Biochemist: Which surface does this minibinder cover on its target, a tetratricopeptide repeat protein from Enterobacterales?

The target sequence, possibly a single domain, is: SWIDQGVNLDEGMKMIRRAVDQRPDDGYIVDSLGWAYYRIGNFEEATKHLERAIDLKPEDPTINDHLGDAYWRVGRKLEARFQ

The 89-residue starting binder is: SEQERVVRELREAWRETKRRIDATLGDDEATDEELEAALDLVFDRFADLLRAAGSLPPSILRQLLGLAEDILDTADAIAEELRRRRAAQ

Here is the predicted structure of the unmutated complex.
């Protein structure tokens, strides 16, 4: 249910933040932070973190897919197509 | 099911990694480089879990929270040992 998803995402967010604290420049972990924001509907924070993740791993196809999804949600539809 | 297989594979990969970490931490002659590599492996398992979690339903994600915590606690243990060694230099 929505409640279960919200609780799981909050706990997951705490775990991801622990990981970012230890490895702030790990592109996969930064990607996961951005995607967690996407899953909770904070598309502006998702975009910010996913842009940082793509700076760290520019050619990663998963990160590019995530960033494209985030761009679409914030209304940057041309940028979404290029991901 | 595919979701059950994913969870099983994540747990098996973690158990294998954890055995290597425990052996490395228990080895009095383990080098700092070996501990750094161990930390990299632990974060590889965390990244694997995060990639899989993006497509899993909430009930499965709840099952993985304990795994995530164990992985991060193990990372903390390695990092603490490395800090202890650097303080002794």
């Amino acid at each position: 249910s929505w409640i279960d998803q919200g609780v799981n995402l909050d706990e997951g967010m705490k775990m991801i933040r622990r990981a970012v604290d230890q490895r702030p420049d790990d592109g996969y972990i930064v990607d996961s932070l951005g995607w967690a924001y996407y899953r909770i509907g904070n598309f502006e924070e998702a975009t910010k973190h996913l842009e940082r993740a793509i700076d760290l791993k520019p050619e990663d196809p998963t990160i590019n897919d995530h960033l494209g999804d985030a761009y679409w949600r914030v209304g940057r539809k041309l940028e979404a197509r290029f991901q | 099911s595919e979701q059950e297989r994913v969870v099983r594979e994540l747990r098996e990969a973690w158990r294998e990694t954890k055995r290597r970490i425990d052996a490395t931490l228990g080895d009095d002659e383990a080098t700092d480089e070996e501990l750094e590599a161990a930390l990299d492996l632990v974060f590889d398992r965390f990244a694997d879990l995060l990639r899989a979690a993006g497509s899993l339903p909430p009930s499965i994600l709840r099952q993985l929270l304990g795994l995530a915590e164990d992985i991060l606690d193990t990372a903390d243990a390695i990092a603490e040992e490395l800090r202890r060694r650097r303080a002794a230099q």

Structural biologist: It covers a mostly helical face, where the target's nonpolar Met15, Ile16, Ala19 and Ile29 lie among polar residues such as Asn8, Arg18, Gln22 and Arg23. The binder meets it with helices 2 and 3. All structures and binding outcomes here are computed predictions, not measurements.

Biochemist: How does the binder fare with L39I/R62D?

Structural biologist: Predicted binding is essentially unchanged, so the start remains the working design. Position 39 in helix 2 only grazes the target either way. In helix 3, Asp62 keeps the contact with target Asn8 but loses the salt bridge to target Asp4, suggesting that bridge is dispensable.

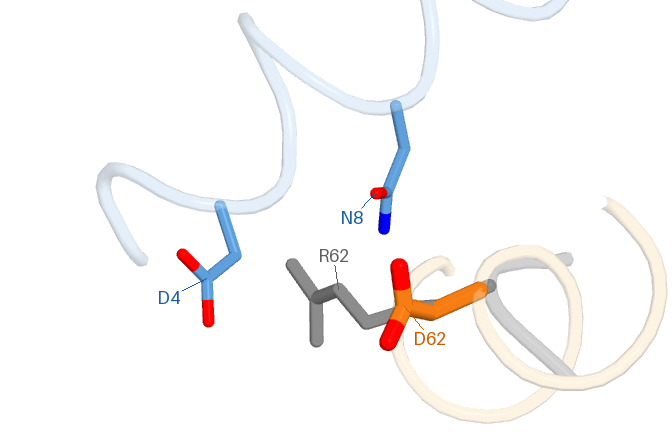
R62D beside target Asp4 and Asn8, with the old side chain gray, the new one orange and target residues blue. In every panel, a dashed line is a polar contact in that particular model; the text follows the consensus of the predictions, so the two can differ.

Biochemist: What about R62A/L65R?

Structural biologist: This mutant ranks worse. It removes Arg62's bridging group and puts a charge where Leu65 rested against target Glu11. It cannot be placed reliably on the target, so contacts cannot say which swap is responsible.

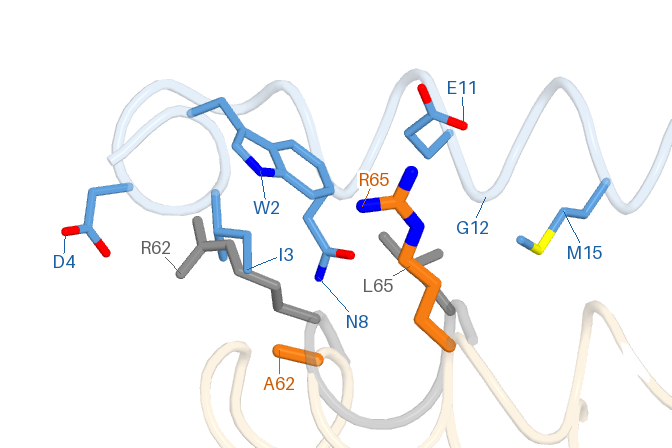
R62A/L65R, with target residues including Asp4, Asn8, Glu11 and Met15.

Biochemist: And L39G/D76P?

Structural biologist: Computed binding goes down, and the pose is uncertain. Proline cannot reproduce Asp76's salt bridge to target Arg18 or its side-chain hydrogen bonding to target Gln22. Glycine and proline also tend to destabilize helices, so either swap could contribute.

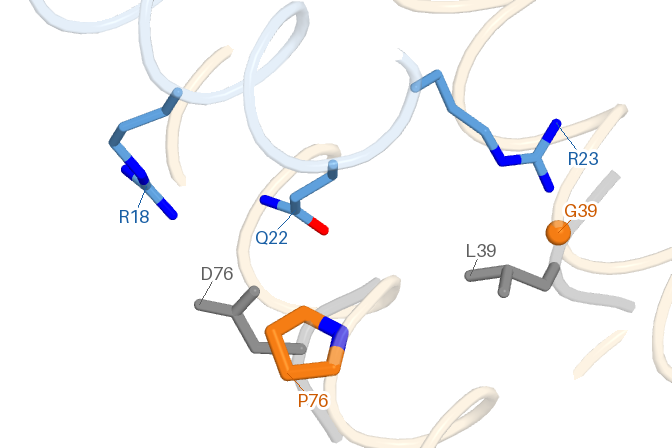
L39G/D76P near target Arg18, Gln22 and Arg23.

Biochemist: What does A47V/S59Q do?

Structural biologist: Predicted binding is greatly improved, and this becomes the working design. Ala47 in helix 2 only brushed target Tyr28, whereas valine nestles against target Tyr28 and Ile29, and binder Leu50 now reaches that isoleucine too. Gln59 in helix 3 holds no consistent contact, so fuller nonpolar packing at 47 seems the likelier cause.

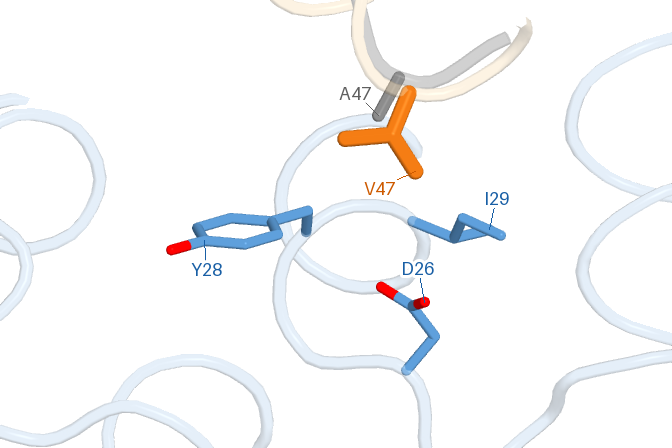
A47V with target Asp26, Tyr28 and Ile29.

Biochemist: What happens with L41E/L65F?

Structural biologist: It ranks about the same and is not kept. Position 41 in helix 2 stays off the interface. Phe65 adds target Asn8 and Met15 to leucine's contact with Glu11, but the wider footprint brings no evident gain here.

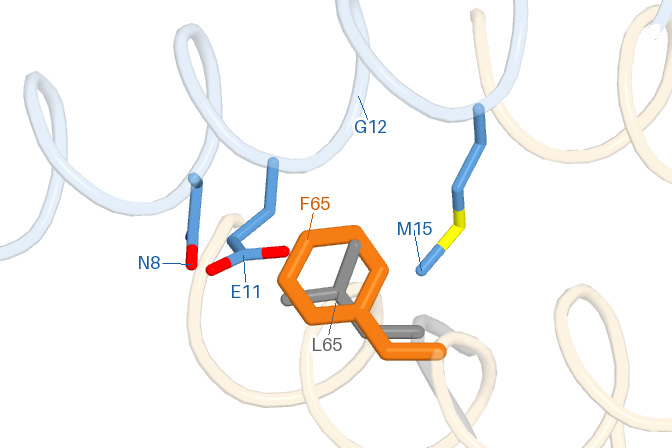
L65F with target Asn8, Glu11, Gly12 and Met15.

Biochemist: And L39I/V47A?

Structural biologist: Computed binding goes down sharply. Alanine gives up the packing against target Tyr28 and Ile29, and binder Arg51 loses its salt bridge to target Asp60. Since L39I was tolerated earlier and Gln59 is still present, this points to Val47 as the source of the earlier gain.

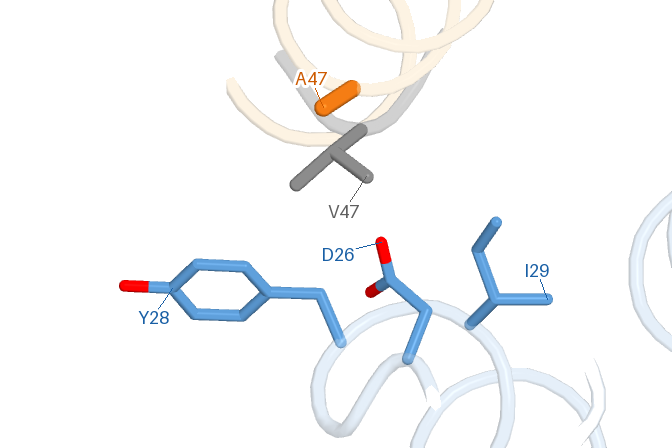
V47A beside target Asp26, Tyr28 and Ile29.

Biochemist: How does K18R/E69N compare?

Structural biologist: It ranks worse. Binder position 18, in helix 1, has no lasting target contact. In helix 3, Asn69 trades glutamate's packing against target Met15 for a hydrogen bond to target Arg18. Binder Leu65 and Ala68 pick up the methionine, but Leu50 loses target Ile29 and Arg62 loses target Asp4, perhaps a poor exchange overall.

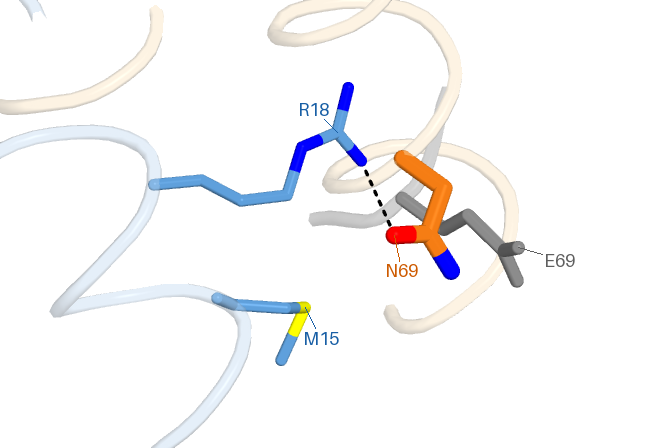
E69N with target Met15 and Arg18.

Biochemist: What about A23E/L65F?

Structural biologist: Predicted binding is effectively unchanged, and the working design stays. Binder position 23 in helix 1 lies outside the interface, while Phe65 again spreads over target Asn8, Glu11 and Met15 without apparent benefit.

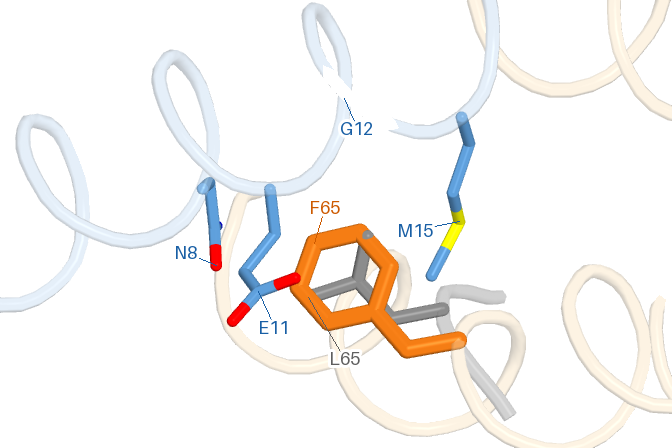
L65F beside target Asn8, Glu11, Gly12 and Met15.

Biochemist: And F43R/R51V?

Structural biologist: That mutant ranks far worse, with no dependable pose. In helix 2, Phe43 lay against target Ala19, Gln22, Arg23 and Ile29, while Arg51 leaned on target Tyr28 and paired with Asp60. Arginine probably suits the partly nonpolar site beside target Arg23 poorly, and valine cannot form a salt bridge, but their effects cannot be separated.

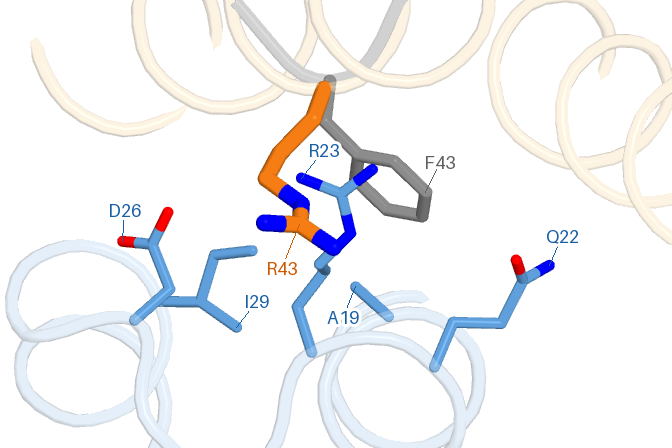
F43R laid onto the earlier design's pose, with target Ala19, Gln22, Arg23, Asp26 and Ile29.

Biochemist: What comes of A75Q/D76S?

Structural biologist: Predicted binding is greatly reduced, and the binder sits differently. Ala75 skimmed target Gln22, but Gln75 lies against target Glu11 and Met15. Ser76 only grazes target Asn8 and Glu11, without aspartate's links to Arg18 and Gln22. Those links may help position helix 3, although the bulkier Gln75 could also drive the shift.

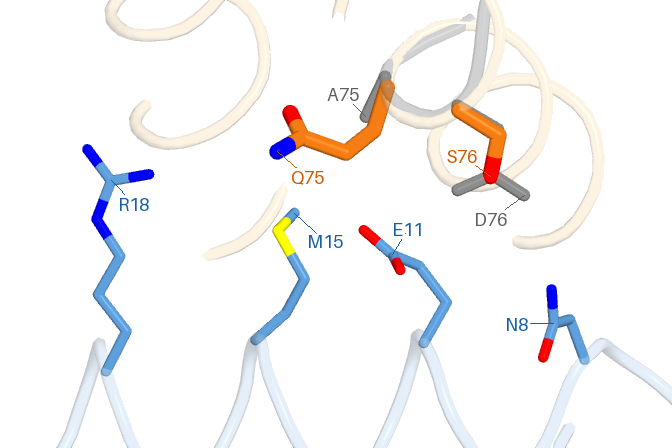
A75Q/D76S with the old binder laid onto the new pose, showing target Asn8, Glu11, Met15 and Arg18.

Biochemist: How about L50E/A79L?

Structural biologist: Computed binding goes down. Glu50 still meets target Ile16 and Ser32 but loses Ile29, which binder Phe46 picks up. In helix 3, Leu79 contacts target Gln22 more fully than alanine did, and binder Leu72 gains a backbone hydrogen bond to it. The cost of a charge in a nonpolar patch plausibly outweighs those additions.

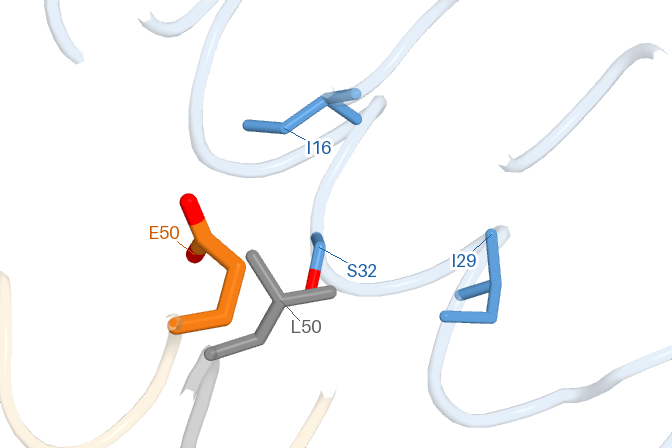
L50E with target Ile16, Ile29 and Ser32.

Biochemist: And L39M/A68V?

Structural biologist: It ranks far worse. Leu39 made only glancing contact with target Gln22 and Arg23, as did Ala68 with target Met15. Valine might crowd that spot or weaken helix 3, but without a trustworthy pose the cause stays open.

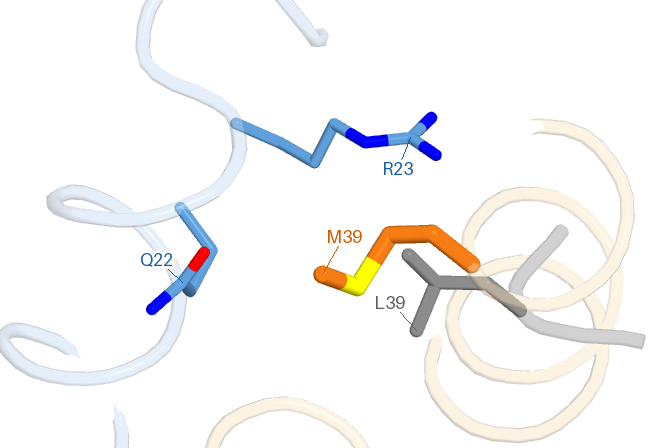
L39M near target Gln22 and Arg23.

Biochemist: What does D40S/A75P give?

Structural biologist: Predicted binding is much reduced, and the binder's placement is uncertain. Serine lacks the charge that paired Asp40 in helix 2 with target Arg23, and Pro75 may distort helix 3. Either could account for the drop.

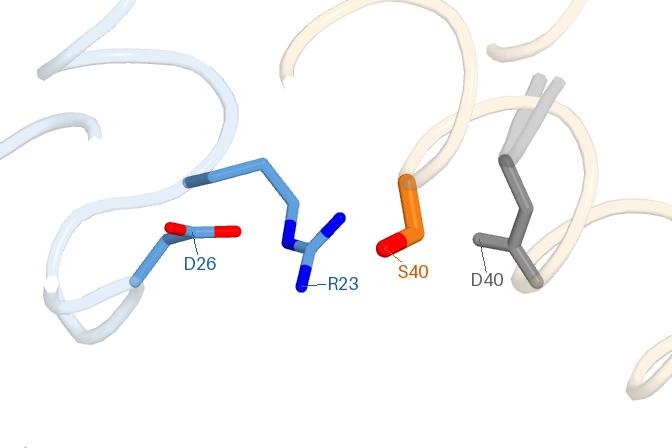
D40S near target Arg23 and Asp26.

Biochemist: And F43V/R62P?

Structural biologist: Computed binding goes down steeply. Val43 retains target Arg23 but loses Ala19, Gln22 and Ile29, suggesting it is too small. Pro62 loses target Asp4 and may disturb helix 3, where Pro58's backbone hydrogen bond to target Asn8 disappears. Binder Leu65 also leaves target Glu11 and, with Ala68, meets target Met15.

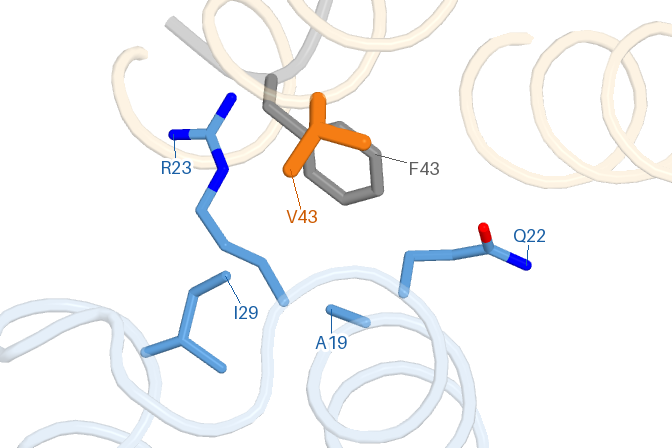
F43V with target Ala19, Gln22, Arg23 and Ile29.

Biochemist: How does R62Y/L65F fare?

Structural biologist: It ranks better and becomes the working design. Tyr62 gives up the bridge to target Asp4 and merely brushes Asn8, while Phe65 covers target Asn8, Glu11 and Met15. New backbone hydrogen bonds join binder Ala53 and Leu56 to target Arg39, and binder Gly54 to target Trp35. Earlier L65F mutants made no difference, so tyrosine or the combination may help the binder settle, though tyrosine's own contact does not explain how.

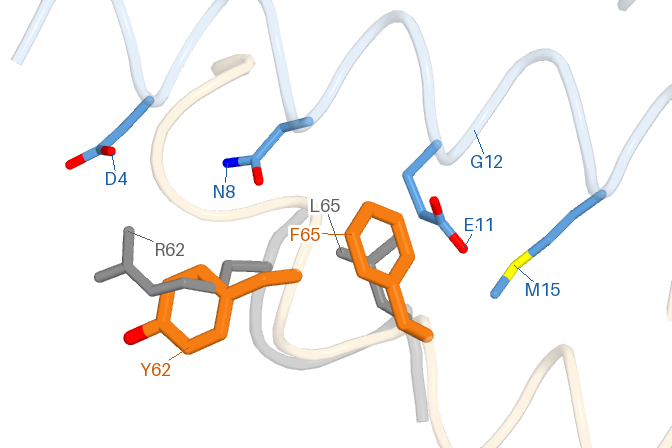
R62Y/L65F with target Asp4, Asn8, Glu11, Gly12 and Met15.

Biochemist: What about A23E/E69N?

Structural biologist: Predicted binding is reduced. Binder Glu23 stays clear of the target. Asn69 hydrogen-bonds to target Arg18, which Glu69 only skimmed, but binder Ala53 loses its bond to target Arg39. Both mutants carrying E69N rank worse, which casts suspicion on asparagine, perhaps because it favors helices less than glutamate does.

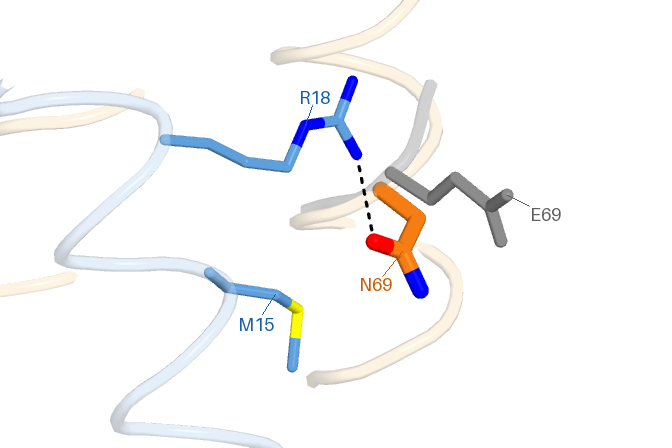
E69N beside target Met15 and Arg18.

Biochemist: And L50I/E69Q?

Structural biologist: This mutant ranks far worse. Ile50 loses target Ile29 and scarcely reaches Ile16 and Ser32, while position 69 still just grazes target Arg18. Binder Leu72 gains a backbone hydrogen bond to that arginine, but those to target Trp35 and Arg39 vanish. Isoleucine branches closer to the backbone than leucine and probably fits less well, although Gln69 may contribute.

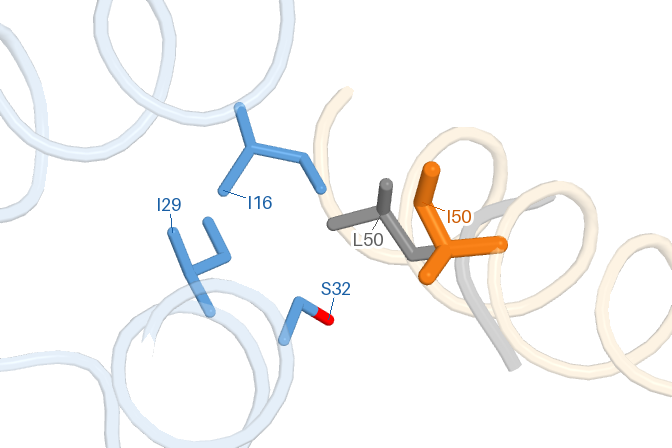
L50I with target Ile16, Ile29 and Ser32.

Biochemist: Which design is best overall?

Structural biologist: The one carrying A47V/S59Q/R62Y/L65F, which ranks far better than the start and has a confidently predicted interface.

Its sequence is: SEQERVVRELREAWRETKRRIDATLGDDEATDEELEAALDLVFDRFVDLLRAAGSLPPQILYQLFGLAEDILDTADAIAEELRRRRAAQ

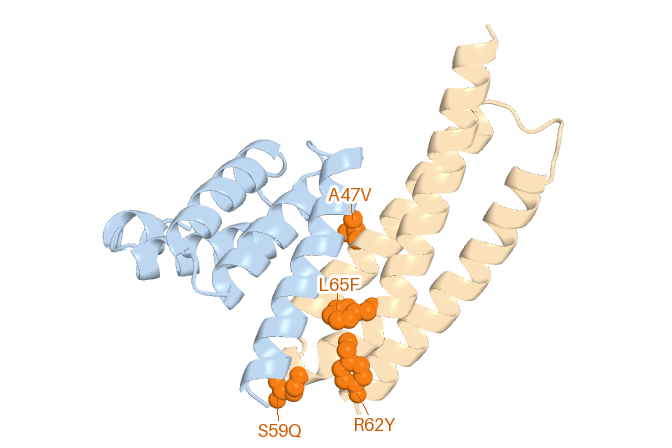
The whole final complex, target pale blue and binder pale orange, with the A47V/S59Q/R62Y/L65F side chains as orange spheres.

Biochemist: So what does this target want from a binder?

Structural biologist: The predictions favor a closely fitted nonpolar center. On helix 2, that means a large ring at Phe43, valine at 47 against target Tyr28 and Ile29, and leucine at 50 against target Ile16, Ile29 and Ser32. Binder Phe46, Pro58 and Leu72 extend the packing, though no swap tests them.

Around that center, they favor complementary charges: binder Asp40 for target Arg23, Asp73 and Asp76 for target Arg18, and Arg51 for target Asp60. Binder Tyr62 and Phe65 are favored together, alongside backbone hydrogen bonds to target Trp35 and Arg39, while a salt bridge to target Asp4 appears optional.

Because the swaps come in pairs, the cautions are inferences. The predictions argue against charged or smaller residues at 43, alanine at 47, glutamate or isoleucine at 50, asparagine at 69, removing the acids at 40 and 76, and introducing proline or glycine within the contacting helices.